# Interface mutations in a minibinder against an Alphaproteobacteria aldolase

Target aldolase sequence, possibly a single domain of the enzyme: MSDIARAIKEREQAFEAQYKLDEEQNFKIRARRDRLFGTWVAEKIGLQGEEAESYAVKAAQLDLEAPGDGNLLAKVVADLDEAGKVITNDELLTALTSALSDAQKSFREEYPEPLDGDHRL

Starting minibinder, 68 residues: SPHLSRRERRREAIRILREAFRSIKPSQRIGRRLDRLEAEGGDPREIARLRRELEEREPENIRLLAQI

Modelled complex:
Amino acid sequence: MSDIARAIKEREQAFEAQYKLDEEQNFKIRARRDRLFGTWVAEKIGLQGEEAESYAVKAAQLDLEAPGDGNLLAKVVADLDEAGKVITNDELLTALTSALSDAQKSFREEYPEPLDGDHRL
Amino acid sequence: SPHLSRRERRREAIRILREAFRSIKPSQRIGRRLDRLEAEGGDPREIARLRRELEEREPENIRLLAQI
């Protein structure tokens, strides 16, 4: 198991244990993380505007349809290689960790109360 | 919609989130099945059928994910 895959797995496990969030909250946070990470990758490749947004949404779709980070990371590494970009494992981990932190913050700002049950909508 | 109040925009966002969550679940199940079949050397026709089903679901999943 690569250091990046292990680091991602450990952080996801700690987050799930810490918050004990329902599936919808975890789904939203993960989707937001993947879009932020995908945007960062798109910028490294040189995509802008709508192309960058499409890349980011595709990254989220790929990850959410096949749980685990193997498919997303494989895509990102392949795309960076095709673009001739040299990105270290540390930089990838930093970008993904920052995206998760931002996703958690963004989620709390948009949903200041829990999404649980049918207490709302 | 730019004319919705903050409360209405939040309700709409939650509705879209739940719709996306429900829409992605079948694709996740198909993906897990494909992973098993490919790892085991499963029937190529079943693999192709499941890949087509994923492709058919992709536009709606992408549309919803773009909104959350």

The site was largely helical, with the target's nonpolar F27, A31, V57 and L64 lying among its polar E23, E24, K28, R35, K58, Q61 and E65. Binder helix 1 ran past target F27 toward L64 and E65, while helix 2 met target V57 and Q61 and led into a terminal loop near target R35. All structures and binding effects were predictions from modelled interfaces, and none was measured. Each mutant was made from and compared with the running best, initially the starting design.

## The helical faces around target F27 and Q61

With F21G, the predicted association of the binder with the target deteriorated sharply. Binder F21, in helix 1, had rested against target E23, E24 and F27, and the glycine mutant could not be placed reliably. Glycine removes the aromatic surface and favors a helix less, and either effect may have contributed.

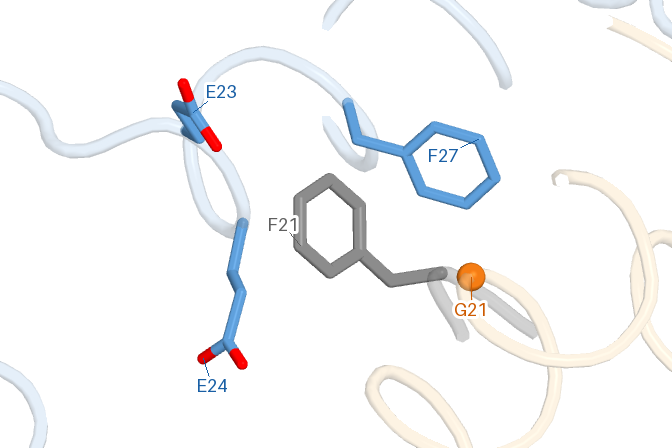
F21G is shown beside target E23, E24 and F27, with the old side chain in gray, the new residue in orange and target residues in blue. In every panel, a dashed line is a polar contact in that particular model; the text counts only contacts that most of the models share.

For predicted binding, L17K/E58I was detrimental. In helix 1, lysine at 17 kept the leucine's contact with target K28 but exchanged target F27 for a salt bridge to E110. In helix 2, isoleucine at 58 stayed against target Q61 without the glutamate's salt bridge to target K58. Binder I24 and Q28 also lost touch with target E65, and neither mutation could be singled out as the cause.

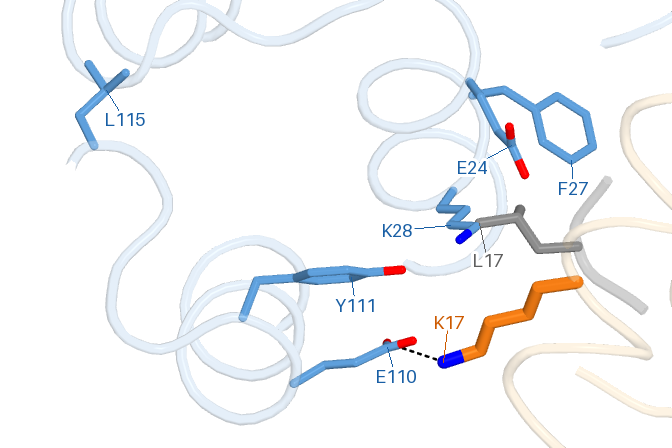
L17K is shown among target F27, K28, E110 and Y111.

Scoring F21A/I68V suggested poorer binding. Alanine at 21 still reached target F27, but no longer E23 or E24. At the binder's terminus, valine left target F27 and A31 for K28, and its backbone bonded to target K28 and R32 instead of R35. Both side chains were smaller, so reduced nonpolar coverage was a plausible cause.

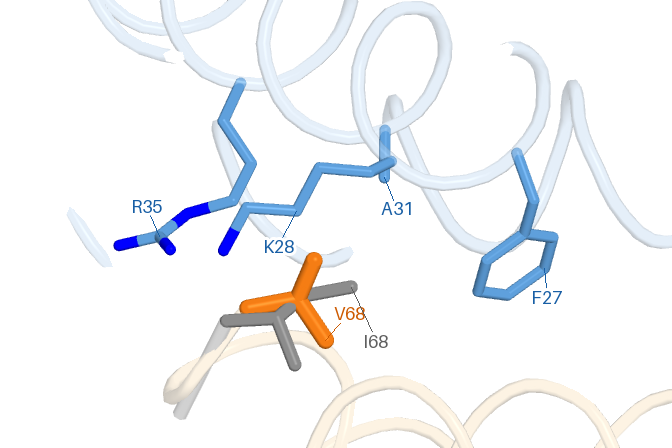
I68V is shown with target F27, K28, A31 and R35.

With K25Y/Q28N, modelled association fell steeply, and no dependable binding arrangement emerged. In helix 1, K25 had formed a salt bridge with target E23, while Q28 had hydrogen-bonded to the backbone of target L64 and lain against E65. Tyrosine lacks the charge and asparagine has a shorter reach, so both polar links may have suffered.

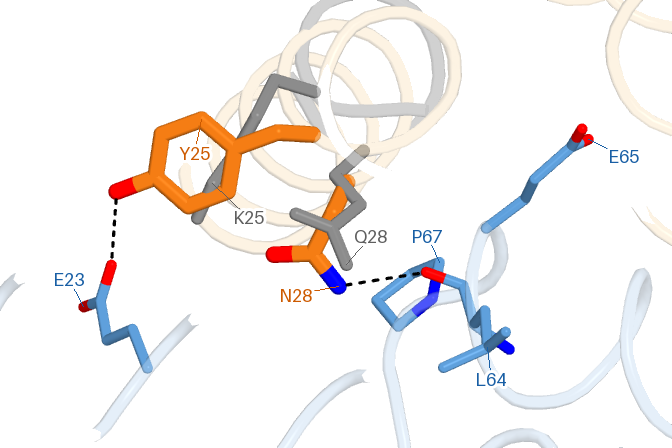
K25Y and Q28N are shown with target E23, L64, E65 and P67.

## Helix 1 between target Y111 and E65

A13V was predicted to be detrimental to binding. The alanine had only grazed target Y111, and valine made similarly marginal contact with target K28, E110 and Y111. New packing appeared elsewhere, including binder R10 against target Y111, so the contacts did not explain the decline. Valine's lower helix propensity was one possibility.

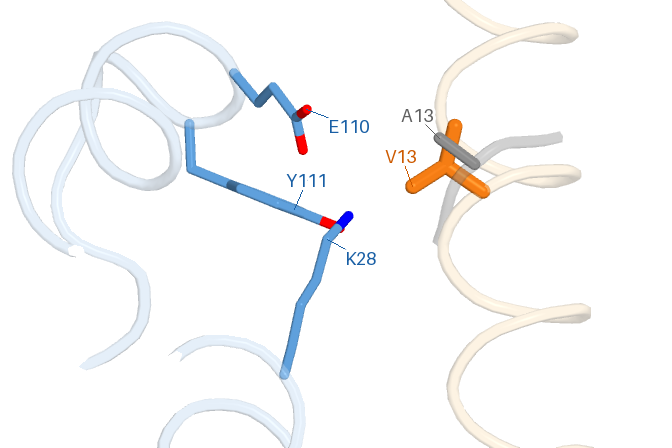
A13V is shown near target K28, E110 and Y111.

Scoring I24L suggested essentially unchanged binding. Leucine retained the isoleucine's contacts with target F27 and L64 but not E65. Binder L17 and A20 drew away from target F27, while binder R10 gained a hydrogen bond to the backbone of target P112. Position 24 apparently tolerated a similar aliphatic side chain, but the mutation was not carried forward.

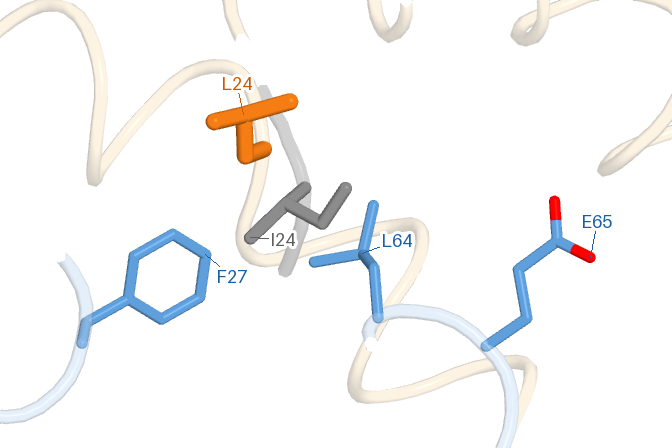
I24L is shown with target F27, L64 and E65.

With S27K, predicted association deteriorated greatly. Binder S27 had sat against target E65, and the mutant had no well-defined placement. Although lysine might have been expected to pair with that glutamate, the position may have offered too little room for a long side chain.

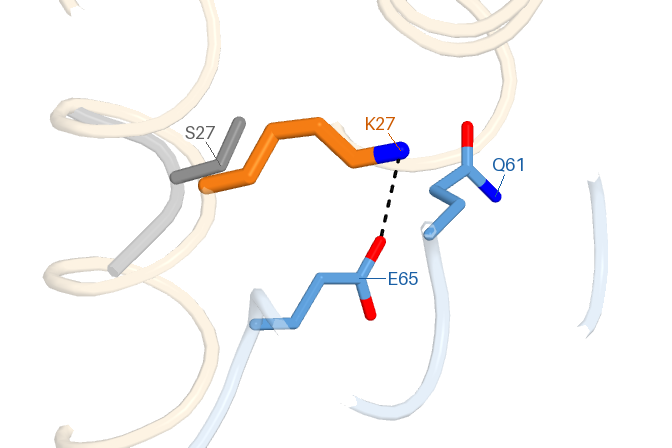
S27K is shown beside target Q61 and E65.

For computed binding, R11I/L17D was roughly neutral, and the pair was not kept. Binder position 11 made no lasting target contact as either residue. Aspartate at 17 gave up target F27 but formed a salt bridge with target K28 and a hydrogen bond with Y111. These polar links may have offset the lost nonpolar packing.

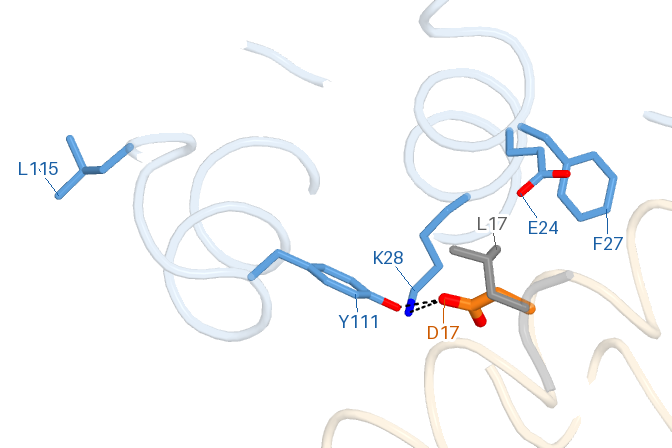
L17D is shown among target E24, F27, K28 and Y111.

## The surface around target L64 and E65

Scoring K25Y/L65V suggested weaker binding. Tyrosine at 25 lost the salt bridge to target E23 and found no steady replacement. In helix 2, valine at 65 kept its backbone bond to target R35 and its contact with Q61, but traded target L64 for V57. The backbone bond from binder I68 to target R35 also disappeared, and either mutation could have been responsible.

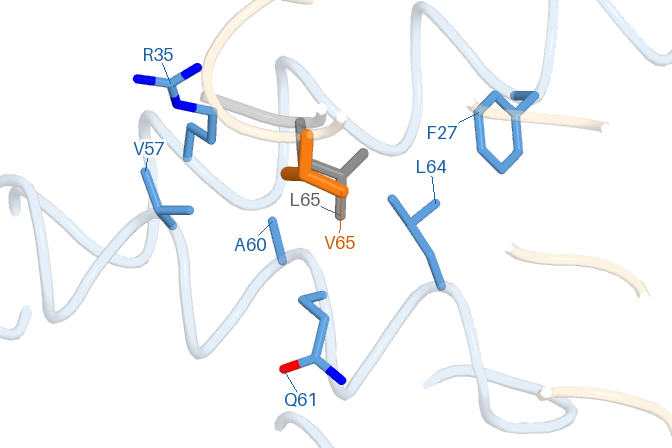
L65V is shown with target R35, V57, Q61 and L64.

With S27D, association seemed to deteriorate in the prediction. Aspartate only brushed target E65, against which serine had packed, and binder I24 and N61 also lost their contacts with that glutamate. Charge repulsion may have contributed, but since lysine had also fared badly, a preference for a small, uncharged residue fitted both mutants.

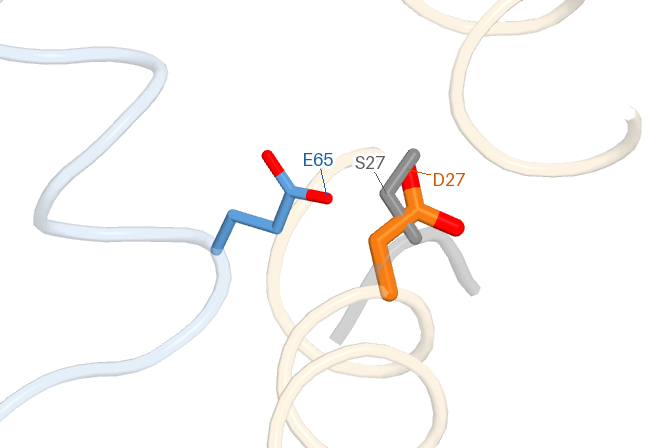
S27D is shown next to target E65.

For predicted binding, G31R was beneficial, and this mutant became the running best. Glycine in helix 1 had scarcely reached target E65, whereas arginine lay against it and formed a salt bridge. Binder I62 gained contact with target K58, and binder L65 with target F27, although binder I24 and N61 released target E65. Position 31 appeared to offer the room for a long cationic side chain that position 27 lacked.

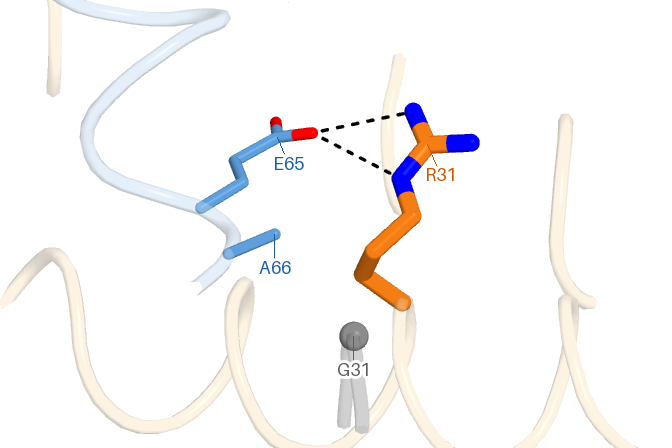
G31R is shown with target E65 and A66.

Scoring Q28L on the G31R background suggested much poorer binding. Leucine touched target E65 and A66 but could not reproduce the glutamine's hydrogen bond to the backbone of target L64. Binder R31 also lost its salt bridge to target E65, although binder N61 regained its hydrogen bond there. Together with the earlier mutant containing Q28N, this suggested that both the amide and the length of glutamine mattered.

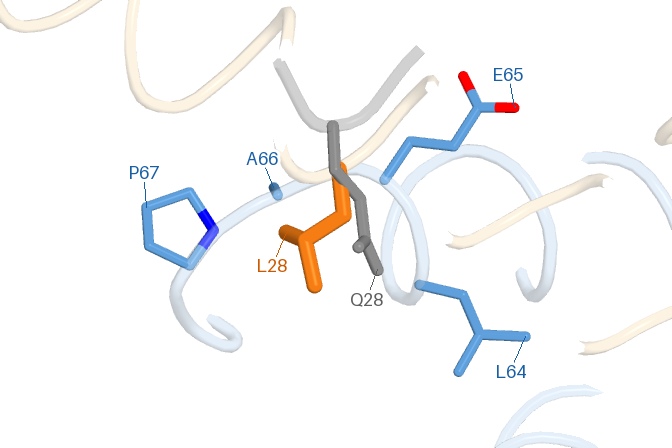
Q28L is shown beside target L64, E65, A66 and P67.

With R31F/L65M, modelled association weakened. Phenylalanine at 31 still lay against target E65 but could not form a salt bridge. Methionine at 65 kept target L64 and the backbone bond to R35, while shifting from target F27 and Q61 to V57 and A60. The lost charge pair was a likely contributor, though its effect was not isolated.

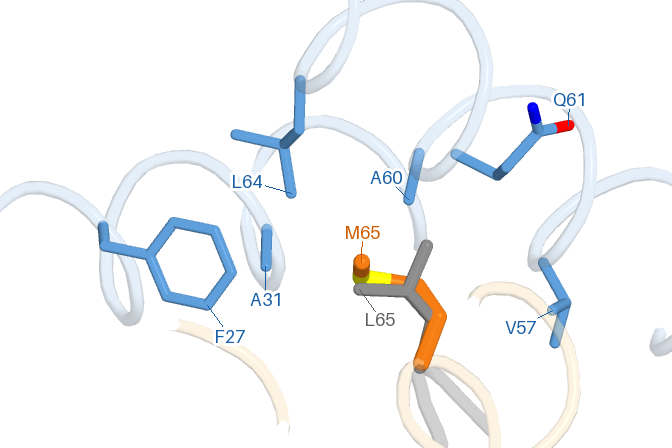
L65M is shown among target F27, V57, A60, Q61 and L64.

## The helix 1 face over target F27

A20I was predicted to be strongly detrimental to binding. Binder A20 had packed directly against target F27, and with isoleucine the complex had no reliable arrangement. A bulky, branched side chain probably did not fit the space occupied by the alanine's methyl group.

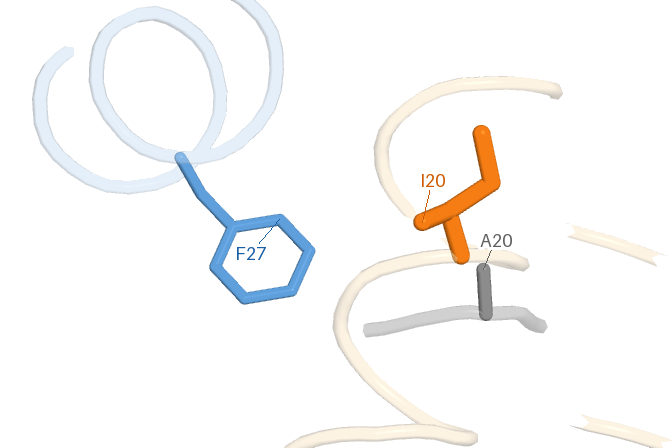
A20I is shown beside target F27.

Scoring I24K suggested far weaker binding. In the running best, binder I24 bridged target F27 and L64, whereas the placement of the lysine mutant was uncertain. Because leucine had been tolerated, the likely cost was burying a charge between nonpolar side chains.

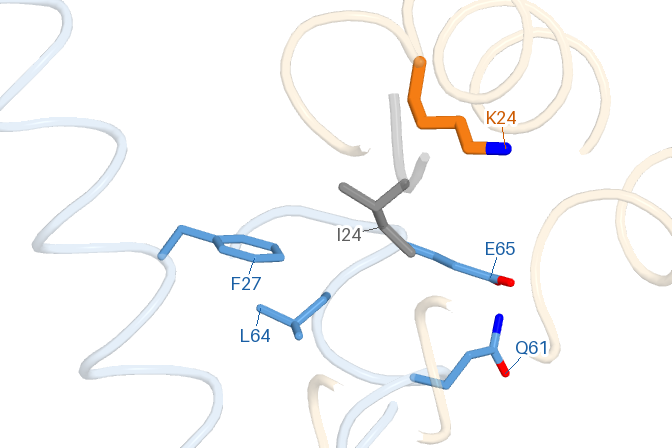
I24K is shown laid onto the earlier design's pose, with target F27, Q61, L64 and E65.

With F21P, computed association dropped severely. No trustworthy arrangement replaced the packing of binder F21 against target E23, E24 and F27. Proline removes the aromatic ring and interrupts helical hydrogen bonding. The milder decline of the alanine-containing mutant, compared with glycine and proline, was consistent with roles for both the ring and the helix.

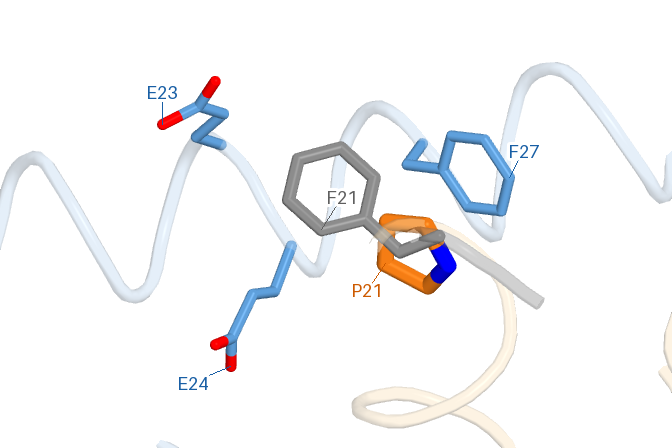
F21P is shown with target E23, E24 and F27.

## Helix 2 and the terminal loop

For predicted binding, E58K was beneficial, and it joined G31R in the running best. The new lysine kept the contact with target Q61 and lost the glutamate's salt bridge to target K58, so the contacts did not explain the gain. A more positive binder may have suited the nearby target E65. The result also argued against blaming that lost salt bridge for the earlier decline with L17K/E58I.

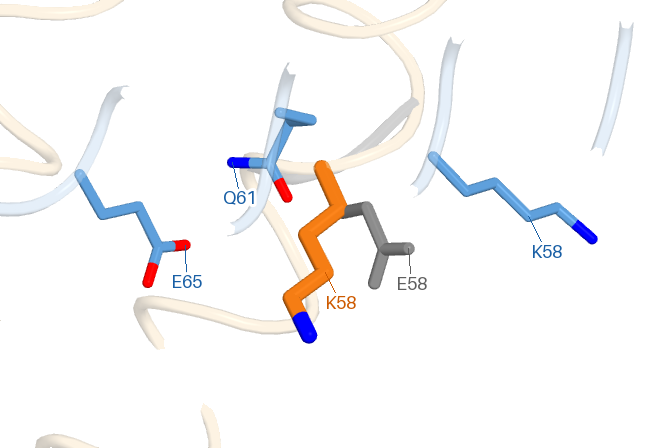
Binder mutation E58K is shown with target K58, Q61 and E65.

Scoring P26I/I68M suggested better binding, and both mutations were carried forward. Neither proline nor isoleucine at 26 made persistent target contact, but removing proline may have steadied helix 1. Terminal I68 had by then touched only target F27, whereas methionine reached both F27 and K28, and binder L65 gained contact with target A60. The contributions of the two mutations could not be separated.

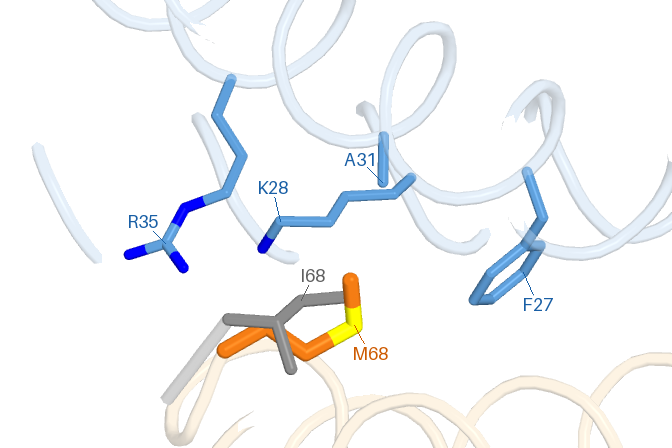
I68M is shown with target F27, K28, A31 and R35.

With F21E/L65Y, predicted association deteriorated sharply, and the binder could not be positioned with confidence. Glutamate at 21 put a negative charge where phenylalanine had met target E23, E24 and F27. Tyrosine at 65 added bulk where leucine had fitted against target A60, Q61 and L64. Repulsion, lost packing and crowding were all plausible causes.

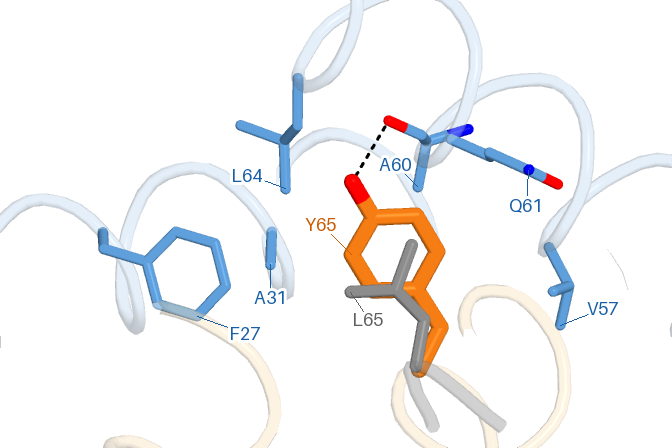
L65Y is shown among target F27, A31, V57, A60, Q61 and L64.

## The complete interface

The best design overall carried P26I/G31R/E58K/I68M. It was predicted to bind far better than the starting design, and its interface was modelled with confidence.

Final sequence: SPHLSRRERRREAIRILREAFRSIKISQRIRRRLDRLEAEGGDPREIARLRRELEERKPENIRLLAQM

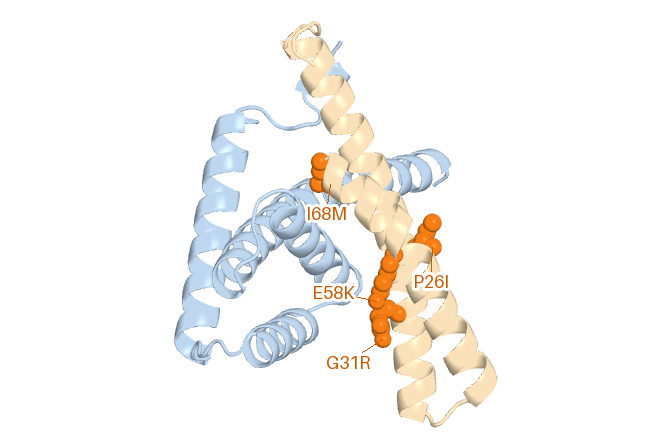
The final complex is shown with the target in pale blue, the binder in pale orange and the side chains that differ from the start as orange spheres.

The predictions favored a closely fitted nonpolar core over target F27 and L64, built from a small residue at binder position 20, phenylalanine at 21 and isoleucine or leucine at 24. Leucine at 65 and methionine at 68 completed it, although these positions were changed only in double mutants. Around the core, they favored binder Q28 bonded to the backbone of target L64, a small neutral residue at 27, arginine at 31 paired with target E65, and lysine over glutamate at 58. Binder R18 and K25 retained salt bridges to target E24 and E23, respectively.

The predictions disfavored bulk at binder position 20, charge at 24 or 27, replacement of F21 or Q28, and helix-breaking residues within the core. Positive charge suited this target's acidic rim in the models, but apparently only where the side chain had room and stayed clear of the nonpolar center.